# Mutating a nanobody against a nucleotidyl transferase domain

The target is a polymerase nucleotidyl transferase domain-containing protein from an unclassified member of the Elusimicrobiota. The sequence used may be a single domain of it.

Target sequence: MIDQEIVNRTIPILKSYGVARASIFGSFVRGEQTPKSDIDLLIQPPLGMTLFGLGGLCSDLEDALHRPVDLVQYDFIKPSLRKTIMNEKIDIL

Starting nanobody (VHH): QVQLVESGGGLVQPGRSLRLSCAASGYTLSRKLVAWYRQAPGKQRELVASIGSGGYTNYADSVKGRFTISRDNGKNTVYLQMNSLKPEDTAVYYCNVEALDYWGQGTQVTVSS

Backbone model:
Amino acid sequence: MIDQEIVNRTIPILKSYGVARASIFGSFVRGEQTPKSDIDLLIQPPLGMTLFGLGGLCSDLEDALHRPVDLVQYDFIKPSLRKTIMNEKIDIL
Amino acid sequence: QVQLVESGGGLVQPGRSLRLSCAASGYTLSRKLVAWYRQAPGKQRELVASIGSGGYTNYADSVKGRFTISRDNGKNTVYLQMNSLKPEDTAVYYCNVEALDYWGQGTQVTVSS
């Protein structure tokens, strides 16, 4: 069961950046996280978001969640990992 | 103690402008995600505009081109410049620091002839 506090803190930040679709995956979904584990997020950026926008989003998420955040765009999942990530992900937004 | 104080609301005619301020004490707004929300009677609170830690801005479709969010780090204040106001913009406006999920009392904006 994913930590609902992480989800509740993540969603408003994503919405503030105009992100309308997001999922969490990786160790937090599998229950394999450690105190140092990154939070792995899939996002669909809004049309026209720049790399500066993505960097700011990552920084603001890390500030709120007090741990590293890895952002992956749905369109750019490595092909070799796509099946695993899509099977395990939990949609949050 | 952290406080966010919204100000600058009022009663104005359609087509006029207002500038809202969100001033912080006990907390530094620079490099923080700050958002303006609004809530009209009987409606859910909705996001209006945001400014991220790196300066990225985002706007609700209903206000794009009319509203501008900005930050003055020297005054520890975030602004919402609201131009071409419409009756549909009537609401209580709140600022929020997303990392804190803290809400003030808000400032009323009423757009009416």

The site on the target is mostly helical. One stretch presents Arg9, Pro12, Ile13, Ser16 and Tyr17, another runs from Phe52 to the acidic Asp60 and Asp63 and on to Ala64, and loops add Gly18, Met49 and Thr50.

All structures and binding outcomes here are predictions from modeled complexes, not measurements. Numbering is sequential along each chain and follows no antibody scheme. Every mutation is in the binder, and each mutant is built on and compared with the current lead, initially the starting nanobody.

## 1. p.Tyr56Val

Binder Tyr56, in CDR2, rests against target Tyr17, Met49 and Gly53. Replacing it with valine is computed to be strongly unfavorable, and the lead stays. The mutant has no reliable docking position. A short, branched side chain probably cannot span the surface that the ring covers.

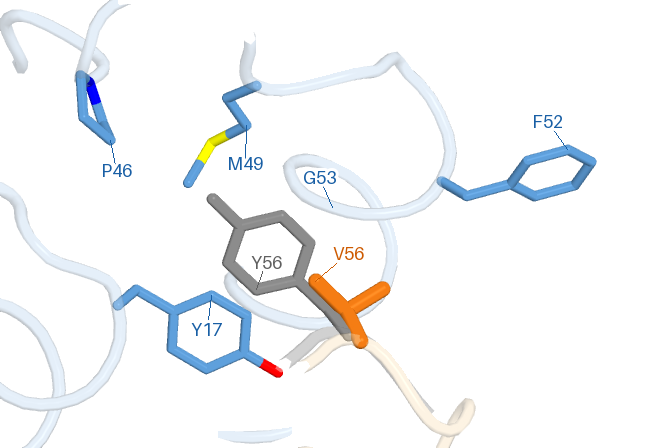
The p.Tyr56Val mutant overlaid on the lead's pose, with the old side chain gray, the new one orange and target Tyr17, Met49, Phe52 and Gly53 blue. In every panel, a dashed line is a polar contact in that particular model; the text goes by what most predictions agree on, which may be fewer bonds.

## 2. p.Leu100Lys

In CDR3, binder Leu100 only grazes target Arg9. Lysine is computed to be favorable, and this mutant becomes the current lead. Lys100 brushes target Arg9 and His66, while binder Ala99 gains contact with target Asp63. Such light contacts explain little, though a charged side chain may suit this peripheral position better than a greasy one.

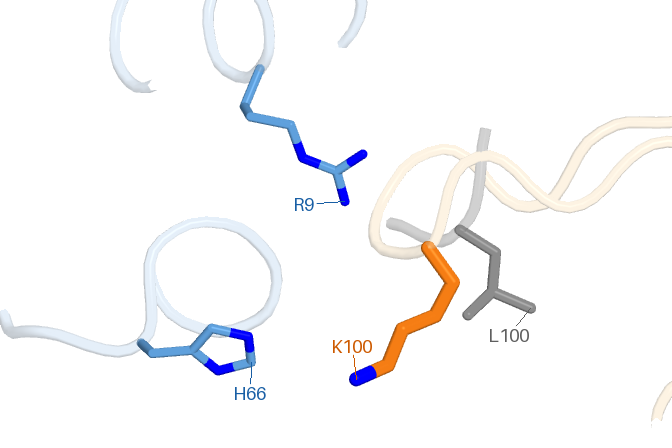
The p.Leu100Lys mutation beside target Arg9 and His66.

## 3. p.Gly54Asn

Binder Gly54, in CDR2, has no lasting contact with the target. The change to asparagine is computed to be favorable and is carried forward. Asn54 lies against target Phe52 and hydrogen-bonds to its backbone. Binder Tyr56 now reaches that phenylalanine too, although binder Ala99 loses target Asp63. The amide likely helps by anchoring CDR2 to another part of the site.

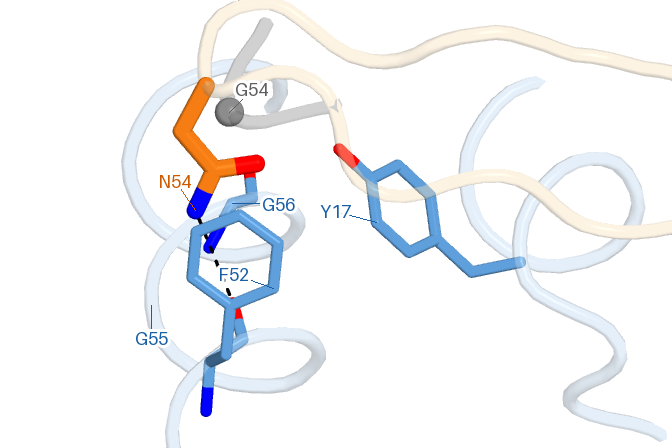
The p.Gly54Asn mutation with target Tyr17, Phe52, Gly55 and Gly56.

## 4. p.Asn58Arg

Binder Asn58, in CDR2, hydrogen-bonds to the backbone of target Ser16 and touches both that serine and Tyr17. Arginine is computed to be highly unfavorable and is dropped. Arg58 keeps contact with target Tyr17 and bonds to its backbone instead. Binder Ser50 loses its packing on target Ser16, and binder Tyr56 loses target Met49, suggesting that the long side chain unsettles its neighbors.

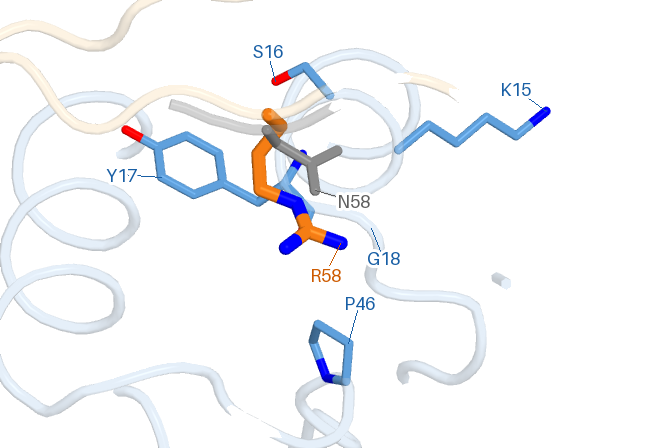
The p.Asn58Arg mutation near target Ser16, Tyr17 and Gly18.

## 5. p.Gly52Ser

Binder Gly52, in CDR2, sits in faint contact with target Tyr17 and Asp60. Even so small an addition as serine is computed to be strongly unfavorable, leaving the lead unchanged. Ser52 presses on target Tyr17. The added contact may be crowding where the two backbones need to approach closely.

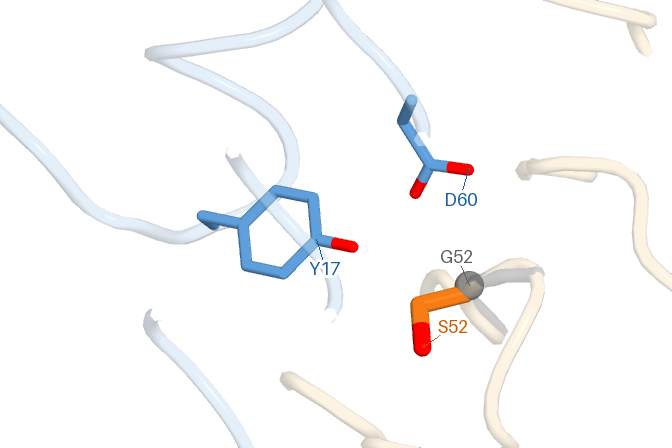
The p.Gly52Ser mutation with target Tyr17 and Asp60.

## 6. p.Gly52Ala

The same binder glycine, skimming target Tyr17 and Asp60, becomes alanine. This too is computed to be very unfavorable, so glycine stays. The methyl group meets target Tyr17, as serine does. The hydroxyl is thus unlikely to be the problem: either space is lacking or the loop needs glycine's backbone freedom.

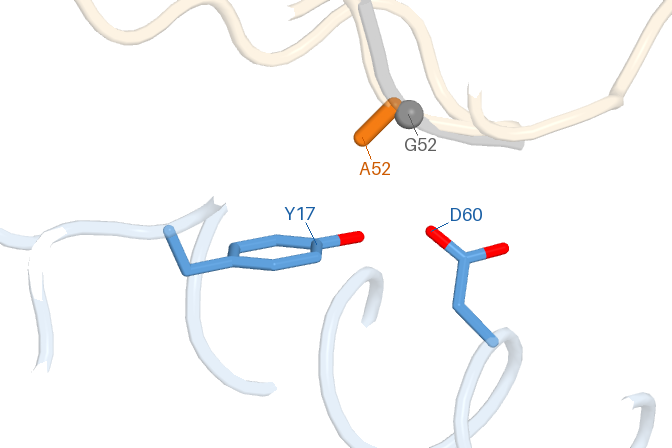
The p.Gly52Ala mutation with target Tyr17 and Asp60.

## 7. p.Glu98Tyr

Binder Glu98, in CDR3, lies on target Pro12 and hydrogen-bonds to target Ser16. Tyrosine is computed to be unfavorable and is not kept. The ring covers target Pro12 and Ile13, but the Ser16 bond goes and the nanobody shifts.

In CDR1, binder Arg31 reaches target Phe52, and binder Lys32 gains a hydrogen bond to target Ser59 and a salt bridge to target Asp60. Meanwhile, binder Leu33 loses target Tyr17 and Asp60, and binder framework Leu47 loses target Ser16. The bulky ring seems to trade established packing for a poorer fit.

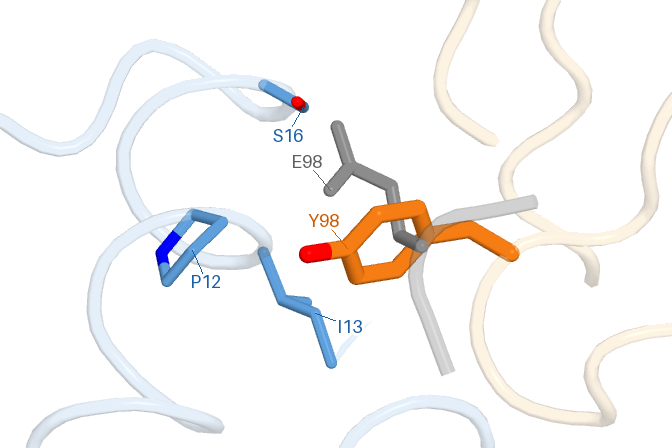
The p.Glu98Tyr mutation with target Pro12, Ile13 and Ser16.

## 8. p.Leu33Asp

Binder Leu33, in CDR1, nestles among target Ile13, Ser16, Tyr17 and Asp60. An aspartate here is computed to be severely unfavorable, and the lead stands. No dependable complex emerges. The carboxylate would remove hydrophobic packing and put negative charge beside target Asp60, both plausible penalties.

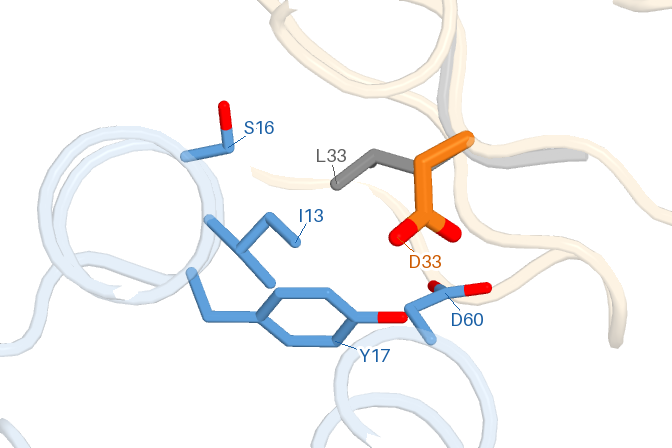
The p.Leu33Asp mutant overlaid on the lead's pose, with target Ile13, Ser16, Tyr17 and Asp60.

## 9. p.Ala99Thr

Binder Ala99, in CDR3, touches target Ala64. Threonine is computed to be neutral, so the lead keeps alanine. Thr99 makes the same contact, suggesting room for a slightly larger side chain but little to gain from it.

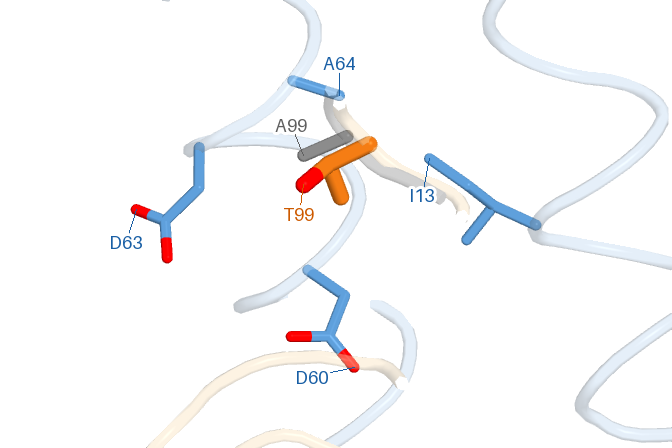
The p.Ala99Thr mutation near target Asp63 and Ala64.

## 10. p.Leu33Gly

Binder Leu33 gives up the side chain that contacts target Ile13, Ser16, Tyr17 and Asp60. The mutation is computed to be strongly unfavorable and is discarded. Again the binding position is uncertain. Since glycine adds no charge, losing leucine's packing may be damaging enough, though a looser backbone could contribute.

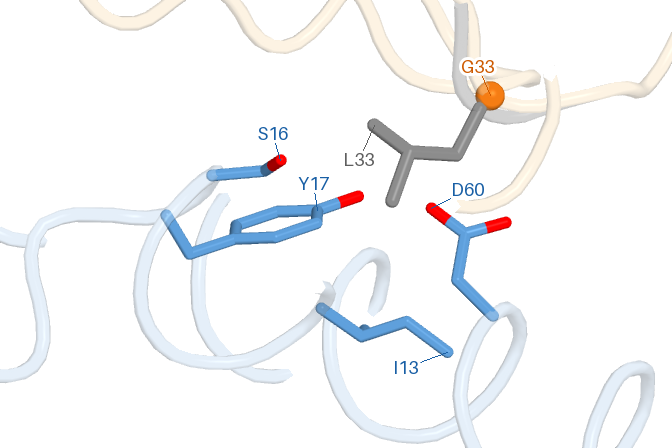
The p.Leu33Gly mutant overlaid on the lead's pose, with target Ile13, Ser16, Tyr17 and Asp60.

## 11. p.Arg31Asn and p.Glu98Leu

Binder Arg31, in CDR1, makes no persistent target contact, while binder Glu98 touches target Pro12 and hydrogen-bonds to target Ser16. Together, the mutations are computed to be favorable, and both enter the current lead.

Asn31 also stays clear of the target. Leu98 gives up the hydrogen bond and covers target Pro12 and Ile13, and binder Leu33 loses target Ser16. Leucine may match this nonpolar patch without tyrosine's bulk, but neither mutation is tested alone, so the credit belongs to the pair.

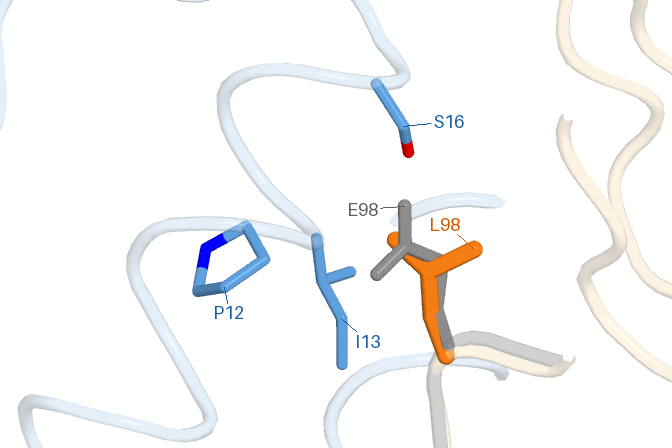
The p.Glu98Leu mutation with target Pro12, Ile13 and Ser16.

## 12. p.Tyr56Pro

Binder Tyr56 now spans target Tyr17, Met49, Phe52 and Gly53. Proline is computed to be highly unfavorable, and tyrosine remains. Pro56 retains only target Tyr17. Elsewhere, binder Ser53 bonds to the backbone of target Gly56, binder Asn54 touches that glycine, and the binder Leu98 backbone bonds to target Arg9. These gains apparently cannot replace the broad aromatic coverage that valine also lacks.

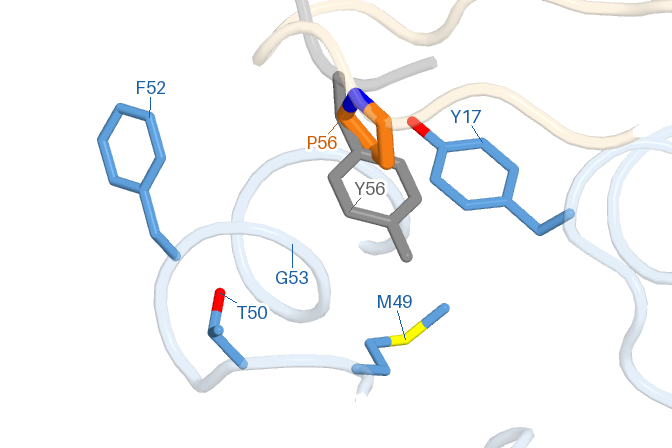
The p.Tyr56Pro mutation with target Tyr17, Met49, Phe52 and Gly53.

## 13. p.Ser50Tyr

Binder Ser50, in CDR2, sits against target Ser16 and hydrogen-bonds to its backbone. Swapping in tyrosine is computed to be very unfavorable, so the lead is retained. The mutant cannot be placed on the target with confidence. A large ring probably has no room where serine's hydroxyl reaches the target's main chain.

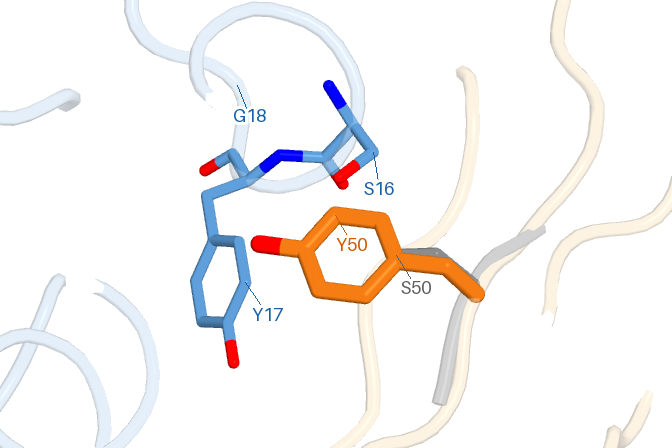
The p.Ser50Tyr mutant overlaid on the lead's pose, with target Ser16, Tyr17 and Gly18.

## 14. p.Gly52Leu

Binder Gly52, lightly touching target Tyr17 and Asp60, is replaced by leucine. The result is computed to be strongly unfavorable and is set aside. Unlike the serine and alanine mutants, this one has no well-defined pose, consistent with a gap too narrow for a side chain.

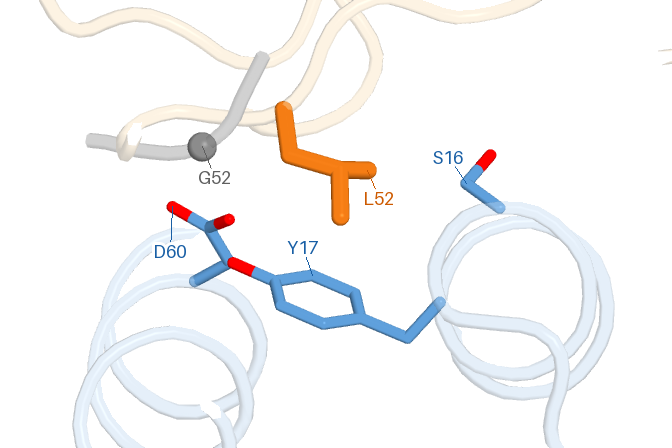
The p.Gly52Leu mutation with target Ser16, Tyr17 and Asp60.

## 15. p.Ser53Arg

Binder Ser53, in CDR2, hydrogen-bonds to target Asp60 through both backbone and hydroxyl. Arginine is computed to be unfavorable, and serine stays. Arg53 forms salt bridges with target Asp60 and Asp63, touches Ser59, and makes backbone hydrogen bonds with Tyr17 and Asp60. However, binder Tyr56 loses target Phe52. Exposed salt bridges may be worth less than serine's compact fit and the neighboring aromatic contact.

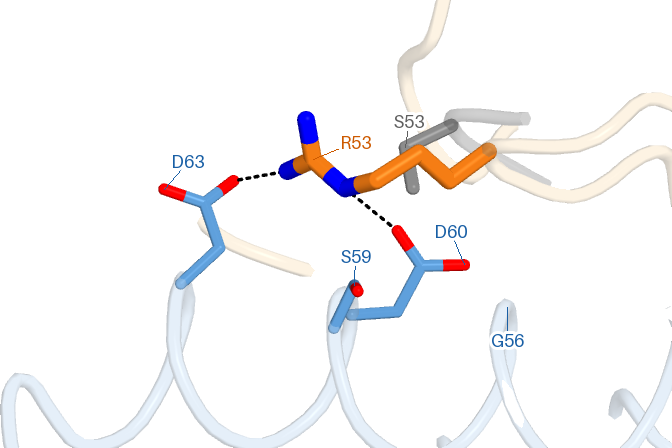
The p.Ser53Arg mutation with target Ser59, Asp60 and Asp63.

## 16. p.Leu33Arg

In the current lead, binder Leu33 contacts target Ile13, Tyr17 and Asp60. Arginine is computed to be severely unfavorable and goes no further. Arg33 lies against target Ser16, Tyr17 and Asp60, hydrogen-bonding to the first two and forming a salt bridge with the third. It loses target Ile13, and binder Ser50 stops packing on target Ser16. Together with aspartate and glycine, this suggests a need for nonpolar filling that even a complementary charge cannot meet.

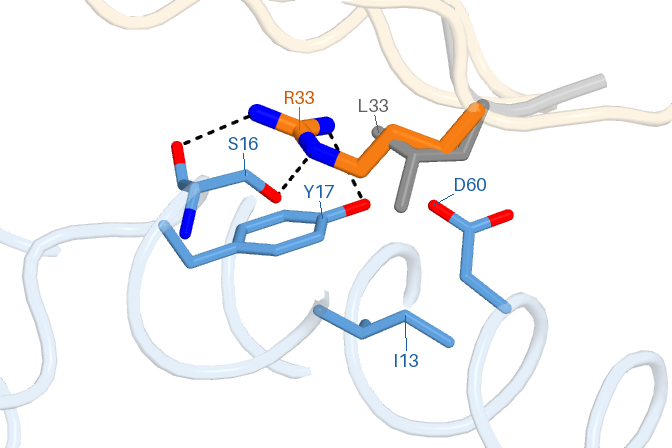
The p.Leu33Arg mutation with target Ile13, Ser16, Tyr17 and Asp60.

## 17. p.Asn54Leu

Binder Asn54 touches target Phe52 and hydrogen-bonds to its backbone. Leucine, similar in size, is computed to be unfavorable, so asparagine is kept. Leu54 rests on target Gly56 and loses both Phe52 interactions. Asparagine's advantage over leucine and glycine alike likely comes from its polar amide.

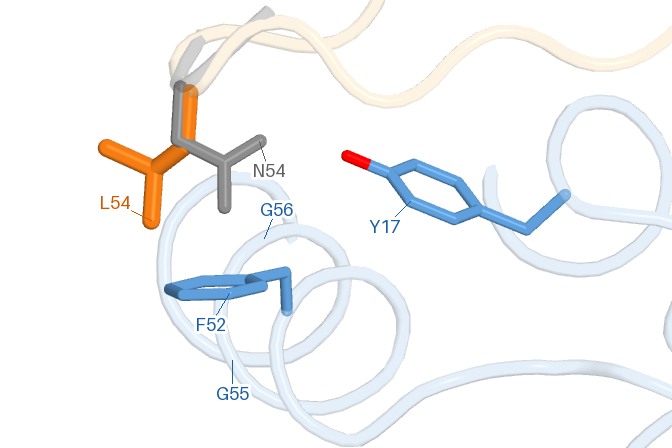
The p.Asn54Leu mutation with target Phe52, Gly55 and Gly56.

## 18. p.Leu98Ile

Binder Leu98 covers target Pro12 and Ile13. With isoleucine, predicted binding is essentially unchanged, and the lead keeps leucine. Ile98 touches the same pair, while binder Asn54 picks up target Gly56. The patch appears to accept either branching pattern in a medium aliphatic side chain.

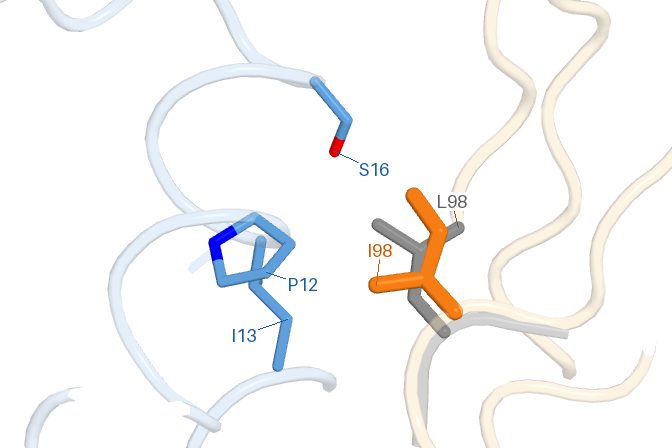
The p.Leu98Ile mutation with target Pro12, Ile13 and Ser16.

## 19. p.Asn58Ser

Binder Asn58 bonds to the backbone of target Ser16 and lies against target Tyr17. The move to serine is computed to be neutral, leaving asparagine in place. Ser58 preserves both interactions. Given the arginine result, this position seems to need a short hydrogen-bond donor that can reach target Ser16.

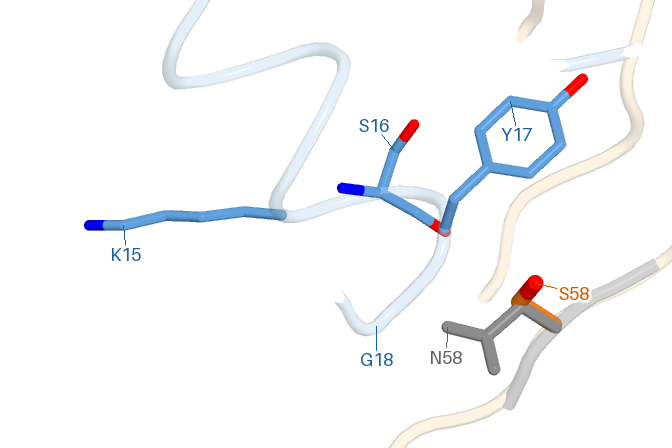
The p.Asn58Ser mutation near target Ser16, Tyr17 and Gly18.

## The final lead

The best design is mutant 11, which carries p.Arg31Asn, p.Gly54Asn, p.Glu98Leu and p.Leu100Lys. Its interface is modeled with confidence, and its binding is computed to be far more favorable than that of the starting nanobody.

Final sequence: QVQLVESGGGLVQPGRSLRLSCAASGYTLSNKLVAWYRQAPGKQRELVASIGSNGYTNYADSVKGRFTISRDNGKNTVYLQMNSLKPEDTAVYYCNVLAKDYWGQGTQVTVSS

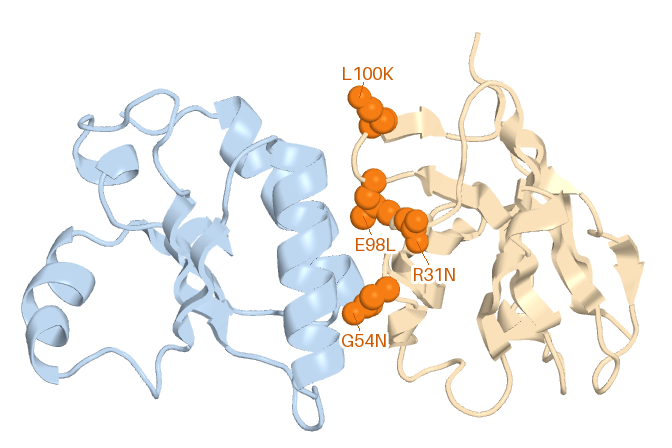
The final complex, with the target pale blue, the binder pale orange and side chains that differ from the start as orange spheres.

## What this target wants from a binder

The predictions favor hydrophobic packing around target Ile13 and Tyr17. Binder Leu33 sits between these residues and target Asp60, and binder Tyr56 spreads its ring over target Tyr17, Met49, Phe52 and Gly53. At binder position 98, leucine or isoleucine suits target Pro12 and Ile13.

Around this packing, the models prefer short polar side chains. Binder Ser50 and either asparagine or serine at 58 bond to the backbone of target Ser16, binder Ser53 bonds to target Asp60, and binder Asn54 bonds to the backbone of target Phe52. Binder framework Leu47 adds contact with target Ser16. At the edge, binder position 99 accepts alanine or threonine against target Ala64, and lysine is preferred to leucine at 100.

The predictions argue against replacing binder Gly52, removing the ring at 56, emptying or charging 33, and placing tyrosine at 50 or 98. Arginine is disfavored at 33, 53 and 58, even where it pairs with the target's aspartates. In these models, extra contacts seem worthwhile only when the close fit around them survives.